The target is a bacterial DUF4242 domain-containing protein.

Target sequence: MTGTDQSPLNRYLVETYWPGVTESQLVATTRRASNAAVMLTTQGTEIRCVHAMLVSKDEVSFCLFEADSEHTVAEACHDAGLRFDRILQVIQIEAPTM

Starting minibinder sequence: GEPVYSAEGTVTAKEVIIDGKTYIMYTVQNLRFLDENGNVLLEIKSARINMFYDKDEDESSGFIEIPLEAYEEIAERLDIDATAEALFDLFRRN

Here is the predicted structure of the unmutated complex.
């Protein structure tokens, strides 16, 4: 009696307007988000934190997750103490080989 | 899907920090895909599409992030491989 889900993971970009954010604050938040994703994965949920991005000039951060659903990403953010303004599903396209 | 010849749009560039390293994030708005004769095949006016370029790499590398809703609109009407090439060309010439 095993559940199997072989679906590819979706990519989600978590956007946060974060006045005063520093690179060190984002690094710490990313570590918490990665740990939260690991914990959820041990509980059977498919999610990982890929990386975080800082646009310093705009005081905006982005955290990229790969996960089975937007709900799972929101749960990881809650567990990590990462507040967010929106979660947007994105498709990634790699540069063509030249 | 229909063949895509080129893409046009308002392109801006900003520095972004990822894991302590600086990249250039190109963003396009009011994106239009054109056929060989310059006719607009599809316009995506409400979504921003980002390309990330590592300015420290010798080799050209990068990826594009497309909001799912925009991707679905593109995939429904256009050849996705040609669309990707047009987007990278647009970003590269800016």
């Amino acid at each position: 009696m095993t559940g199997t889900d072989q679906s590819p993971l979706n990519r989600y970009l978590v956007e946060t307007y974060w006045p005063g954010v520093t690179e060190s604050q984002l690094v710490a938040t990313t570590r918490r988000a990665s740990n939260a994703a690991v914990m959820l994965t041990t509980q059977g949920t498919e999610i990982r934190c890929v990386h975080a991005m800082l646009v310093s000039k705009d005081e905006v951060s982005f955290c990229l997750f790969e996960a089975d659903s937007e709900h799972t990403v929101a749960e990881a953010c809650h567990d990590a103490g990462l507040r967010f303004d929106r979660i947007l599903q994105v498709i990634q396209i790699e540069a063509p080989t030249m | 899907g229909e063949p895509v010849y080129s893409a046009e749009g308002t392109v801006t560039a900003k520095e972004v920090i990822i894991d302590g390293k600086t990249y250039i994030m190109y963003t396009v708005q009011n994106l239009r895909f054109l056929d060989e004769n310059g006719n607009v095949l599809l316009e995506i006016k409400s979504a921003r599409i980002n390309m990330f370029y590592d300015k420290d790499e010798d080799e050209s590398s990068g990826f594009i992030e497309i909001p799912l809703e925009a991707y679905e609109e593109i995939a429904e009407r256009l050849d996705i491989d040609a669309t990707a090439e047009a987007l990278f060309d647009l970003f590269r010439r800016n």

All structures and binding effects described here come from computation, not from measurement.

The first mutant carries I17->E. In strand 2 of the binder, I17 rests against target E23 and L54 and shares a backbone hydrogen bond with L54. As a variant of the starting design, I17->E is predicted to be a weaker binder and is set aside. The hydrogen bond survives, but both packing contacts go, and the new carboxylate lies near target E23, which probably repels it.

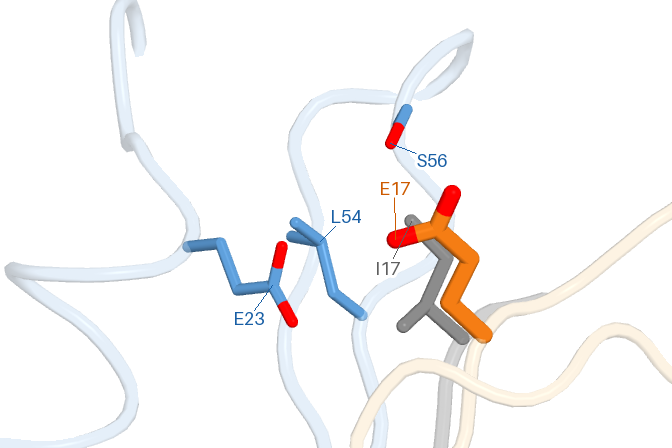
I17->E beside target E23, L54 and S56, with the old side chain gray, the new one orange and target residues blue. Here and below, any dashes link polar atoms that lie close in one sampled model; some don't hold up in repeat predictions, and the text doesn't count them.

The next mutant combines P67->D in strand 7 with A84->H in helix 2. P67 lies against target L88, while A84 only grazes target I93. Grafting the pair onto the starting design improves its predicted grip, and this mutant becomes the running best. H84 now packs against target I93, D67 merely brushes target Q89 and V90, and binder R48 and E65 gain contacts nearby. Better cover for the hydrophobic I93 is a plausible reason, although neither mutation is tested alone.

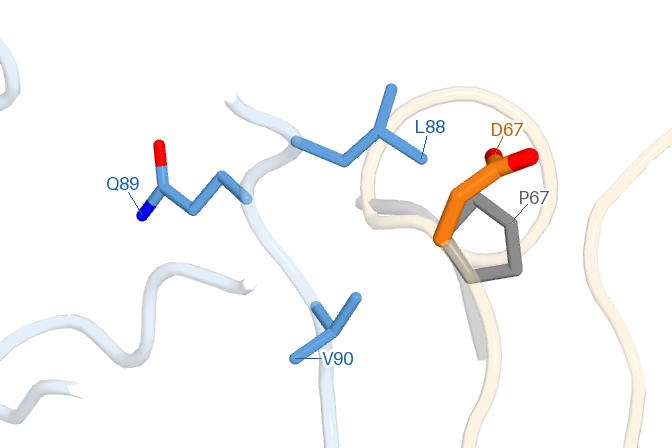
P67->D with target L88, Q89 and V90.

M25->F and F88->W enlarge two side chains. M25, in strand 3, touches target V55, and F88, in helix 2, lies along target I93 to P96. Once both are in place, the binder is predicted to bind far more loosely, so neither is kept. F25 reaches target M53 and F62 as well as V55, while W88 leaves target I93 and hydrogen bonds to the backbone of E94. The added bulk may crowd the interface despite these new contacts.

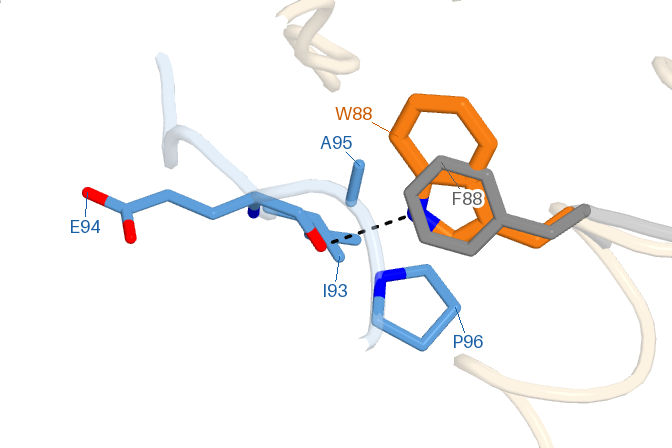
F88->W with target I93, E94, A95 and P96.

K14->M is paired with I66->N. K14, in strand 2, forms a salt bridge with target D58; I66, in strand 7, bonds to the backbone of target I91 and touches I93. This variant of the running best is predicted to be a far weaker binder and is discarded. Its bound position cannot be modelled reliably, so its contacts are unknown. Removing a charge pair while making a hydrophobic strand position polar could undermine two parts of the interface at once.

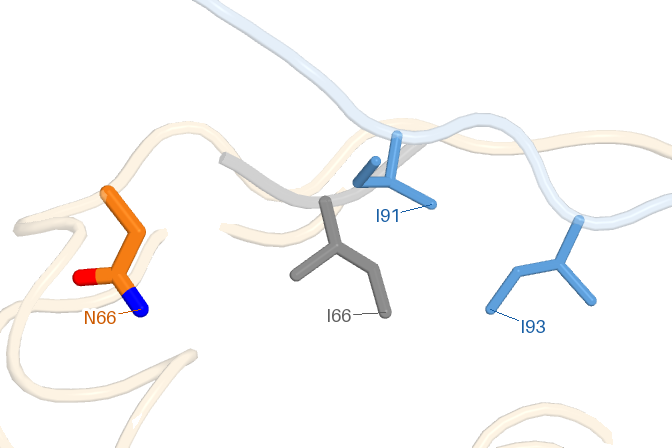
I66->N laid onto the earlier design's pose, with target I91 and I93.

V16->L and I18->F both fall in strand 2, where V16 meets target M53 and V55, and I18 meets target H51 and M53. Grafting them onto the running best loosens its modelled grip, and they are dropped. The larger residues touch the same partners as before, so the contacts alone do not explain the loss.

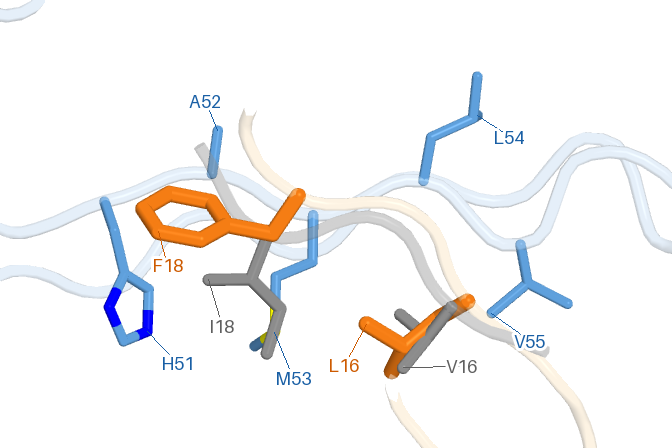
I18->F and V16->L along target H51 to V55.

D67->E and R92->E alter two marginal contacts: D67 skims target Q89 and V90, and R92, in helix 2, skims target A95 and P96. With both glutamates installed, the binder is expected to bind about as before, and the running best stands. E67 reaches target L88, E92 has no lasting partner, and binder L68 slips off target I91. Neither mutated side chain appears to carry much of the interface.

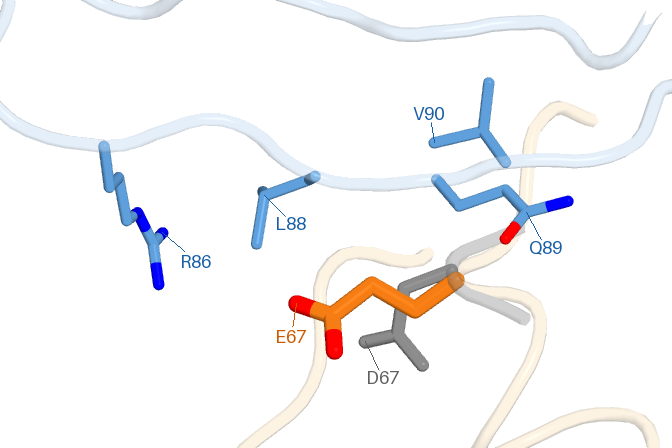
D67->E with target R86, L88, Q89 and V90.

K14->V replaces only the lysine that pairs with target D58. Compared with the running best, this mutant is a weaker binder in the prediction, so the lysine stays. V14 settles against target V55 but cannot form a salt bridge. A small hydrophobic contact seems to be poor compensation for a positive charge beside the aspartate.

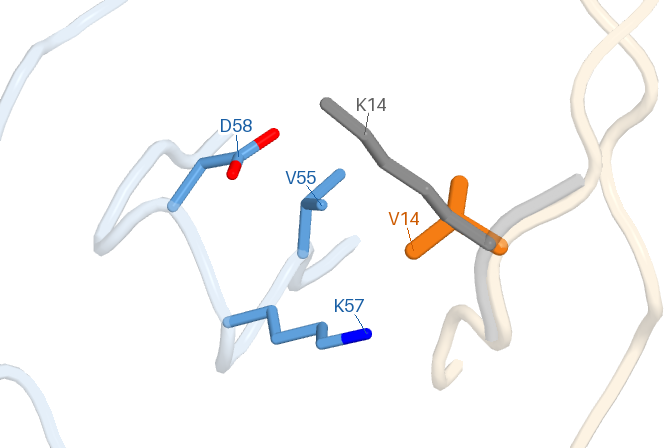
K14->V with target V55, K57 and D58.

G62->F, in a loop, accompanies L68->Y, in helix 1. The backbone of G62 bonds to that of target A95; L68 bonds likewise to target Q89 and leans on Q89 and I91. Adding both to the running best leaves its predicted grip essentially unchanged, and they are not retained. All these contacts persist, and F62 also rests on target A95. The backbone bonds need no particular side chain, which may explain the tolerance.

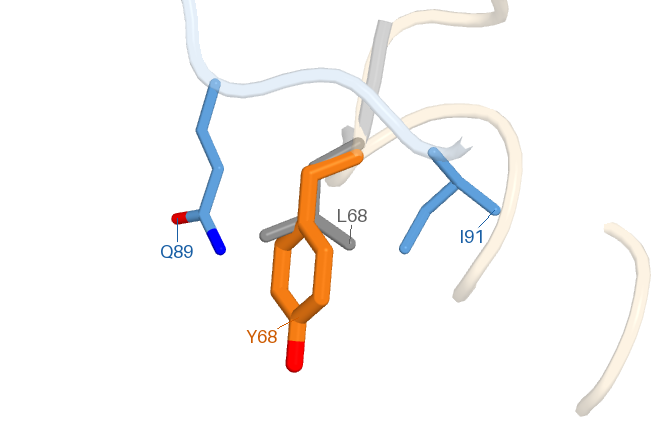
L68->Y with target Q89 and I91.

I18->V and F88->A shrink two side chains, the first touching target H51 and M53 and the second spanning target I93 to P96. Once they are introduced, the binder is computed to bind more loosely, and the mutant is rejected. V18 keeps its partners, but A88 reaches only target P96. Binder E65 and I66 also lose packing, while binder M51 and Y53 gain contacts. Reduced hydrophobic burial at either mutated site could be responsible.

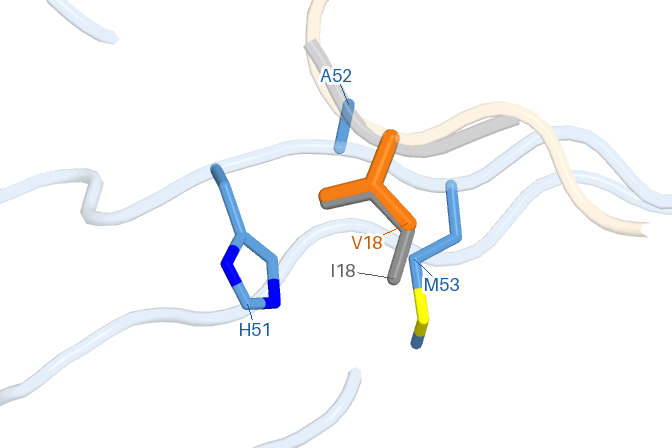
I18->V with target H51, A52 and M53.

F52->R is tried together with L68->Y. F52, in strand 6, sits against target M53, and L68 against target Q89 and I91. As a variant of the running best, this mutant is predicted to be about equally effective and does not replace it. Both new residues keep the old contacts. The long aliphatic stem of arginine may stand in for the ring beside the methionine.

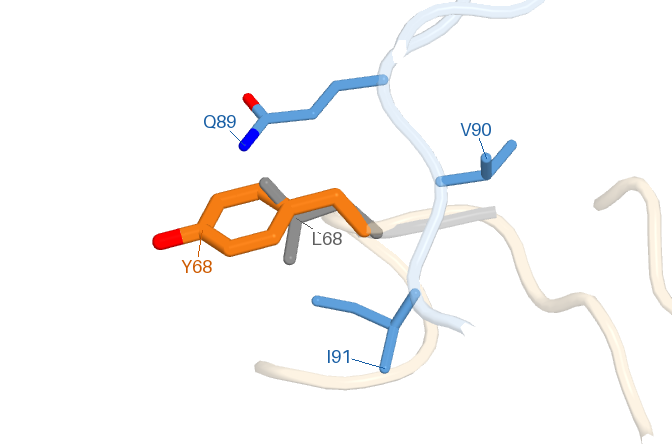
L68->Y with target Q89, V90 and I91.

F88->I exchanges the ring lying along target I93, E94, A95 and P96 for a branched chain. Grafted onto the running best, it leaves the computed grip much the same, and F88 is retained. I88 touches only target P96; binder I66 leaves target I93, and binder Y53 meets target M98. The ring thus seems dispensable. Since alanine here also reached only P96, that narrower reach cannot by itself explain the result for I18->V with F88->A.

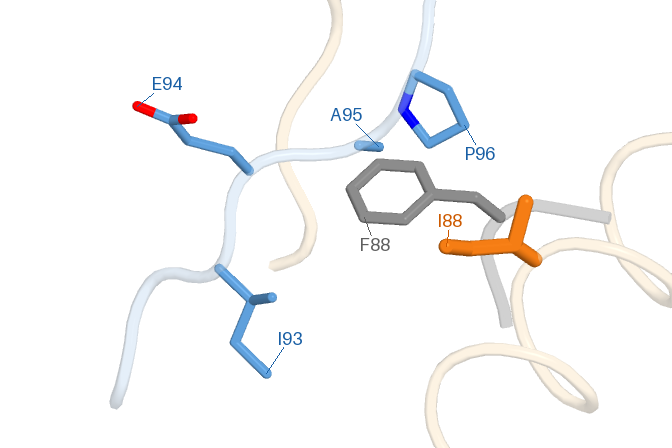
F88->I with target I93 to P96.

M25->Y puts an aromatic ring in place of the methionine touching target V55. With this mutation made, the binder is predicted to hold the target more loosely, so M25 remains. Y25 still meets V55, but binder E65 loses target L13, as it did in the mutant containing M25->F. The site probably accommodates a flexible chain more easily than a rigid ring.

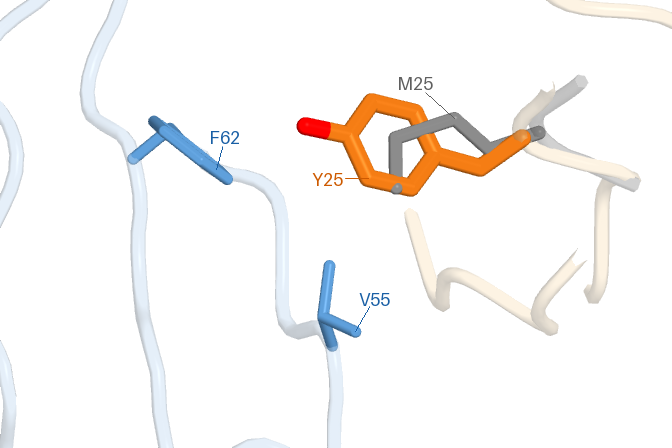
M25->Y with target V55 and F62.

V16->L and F52->W change two residues that share target M53, with V16 also touching target V55. Relative to the running best, the mutant is modelled as a far weaker binder and is abandoned. L16 keeps only M53, while W52 leaves it and scarcely reaches target H51. The bond from binder G62 to target A95 also disappears. Extra bulk around M53 may shift the binder, although the two mutations' shares cannot be separated.

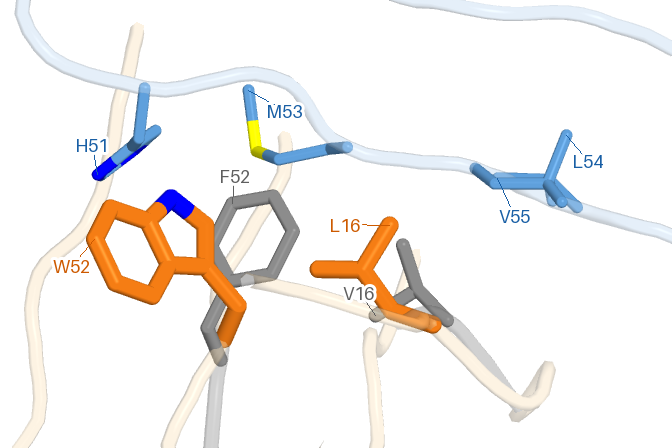
V16->L and F52->W with target H51, M53, L54 and V55.

F63->H and E65->M lie on the same face of strand 7. F63 contacts target Q92, and E65 contacts target L13 and V90. Grafting both onto the running best improves its predicted grip, and they are carried forward. H63 spans target Q92 and E94, while M65 turns to target L64. Methionine probably suits this hydrophobic patch better than a carboxylate does, and the histidine's additional contact may also help.

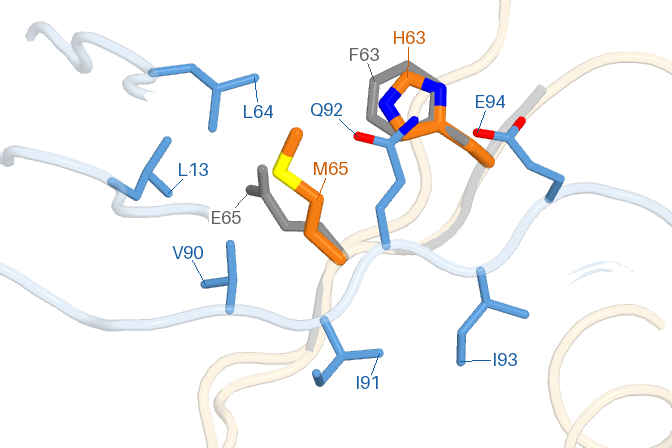
E65->M and F63->H with target L13, L64 and V90 to E94.

D19->K comes with Y71->N. The loop residue D19 hardly meets target H51 and A52, whereas Y71, in helix 1, covers target I91 and I93. Once both are substituted, the binder is expected to bind far more loosely, and the pair is dropped. N71 retains only I91, K19 just grazes target E23, and binder I17 loses its packing against target L54. Uncovering the target's isoleucines is a likely cost, though the charge reversal may contribute.

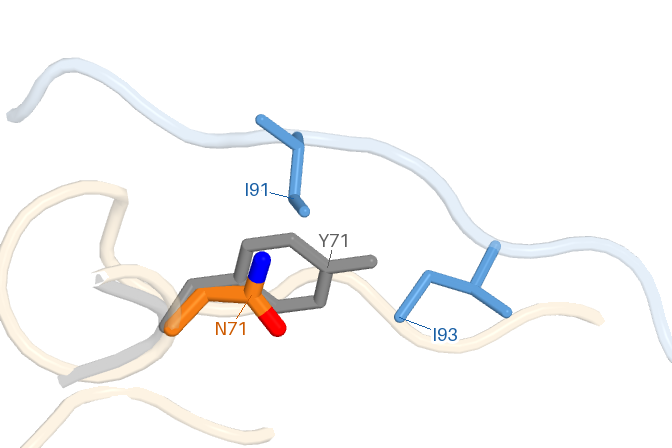
Y71->N with target I91 and I93.

G62->H and L68->S revisit the residues bonded to the backbones of target A95 and Q89, respectively. This variant is predicted to be about as effective as the running best, which stays in place. S68 preserves its bond and still touches target Q89 and I91, while H62 loses the bond to A95. That loop bond appears expendable, and side-chain size seems to matter little at position 68.

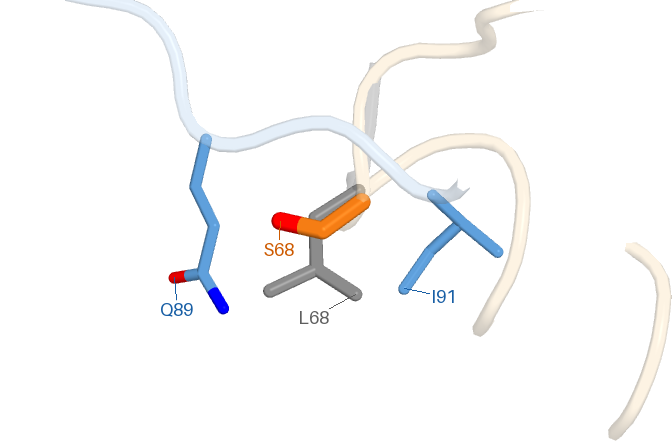
L68->S with target Q89 and I91.

H63->M and I66->L both alter strand 7. H63 lies over target Q92 and E94, and I66 now both packs against target I91 and bonds to its backbone. Transferring the pair to the running best loosens its modelled grip, so neither is kept. M63 loses E94, and L66 holds the hydrogen bond without the packing. The loss of a flat ring, or of isoleucine's strand-favoring branched shape, could account for this.

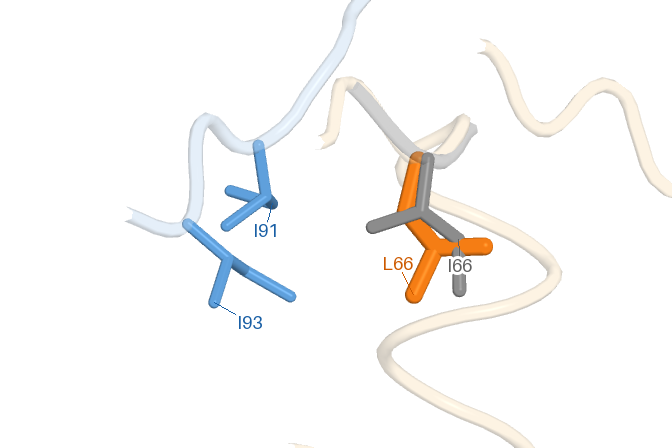
I66->L with target I91 and I93.

H63->W enlarges the ring that lies over target Q92 and E94. With tryptophan in place, the binder is predicted to bind more tightly, and this mutant becomes the running best. W63 has the same two partners, so no new contact explains the gain. Its broader ring may simply cover more of their side chains.

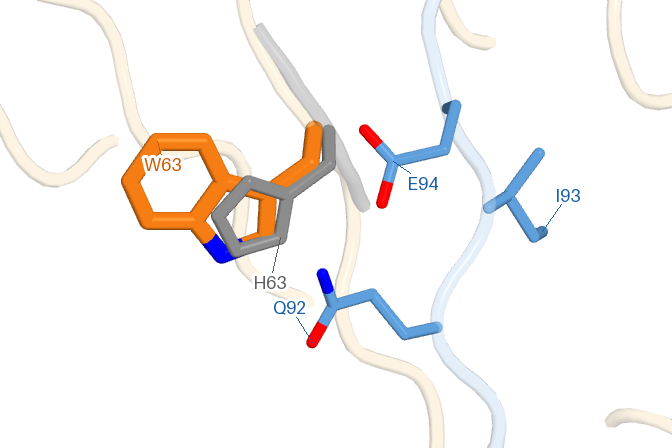
H63->W with target Q92, I93 and E94.

I18->V is combined with I64->N. I18 touches target H51 and M53, while I64, in strand 7, rests on target I93 and bonds to its backbone. As a variant of the running best, this mutant is predicted to be a far weaker binder and is set aside. V18 keeps its partners, but N64 retains only the hydrogen bond, and binder W63 moves from target Q92 and E94 to H51. A polar residue at 64 may unsettle the strand, although a cost from I18->V cannot be excluded.

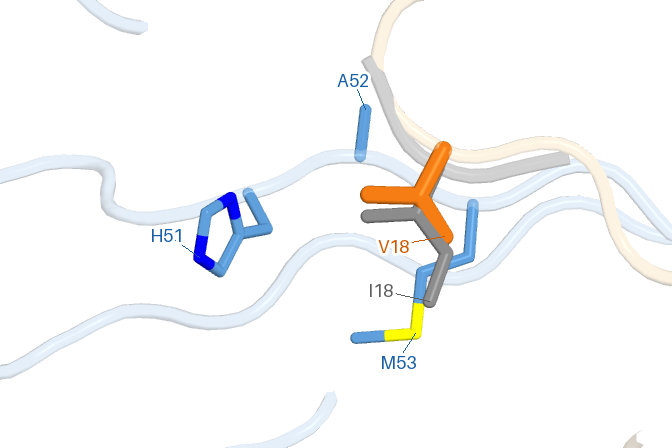
I18->V beside target H51, A52 and M53.

The best design overall carries F63->W, E65->M, P67->D and A84->H. It is predicted to bind far better than the starting design, and its interface is modelled with confidence.

Final sequence: GEPVYSAEGTVTAKEVIIDGKTYIMYTVQNLRFLDENGNVLLEIKSARINMFYDKDEDESSGWIMIDLEAYEEIAERLDIDATHEALFDLFRRN

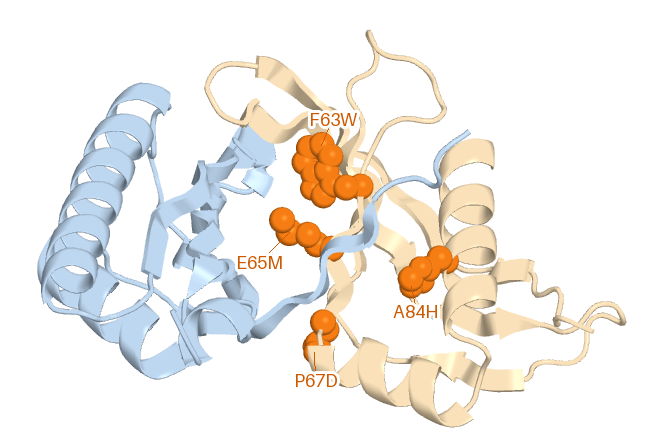
The final complex, with the target pale blue, the binder pale orange and side chains that differ from the start as orange spheres.

The predictions favor a binder that pairs its backbone with two target strands: binder positions 64, 66 and 68 bond to target I93, I91 and Q89, and binder position 17 bonds to target L54. Around target I91 and I93, they favor the cover given by binder I64, I66, Y71 and H84. Tryptophan is preferred at 63, over target Q92 and E94, and methionine at 65, among target L13, M53 and L64. Near target M53 and V55, the favored set is binder V16, I17, I18 and a flexible M25, with a positive K14 facing target D58. The preferences at 14, 17, 25 and 63 have support from single mutations, whereas the others rest on pairs.

Binder positions 62, 67 and 68 appear permissive, and 88 accepts isoleucine. The predictions argue against a negative charge beside target E23, loss of the salt bridge to target D58, bulkier side chains crowded around target M53 and V55, and small polar residues at binder positions 64, 66 and 71.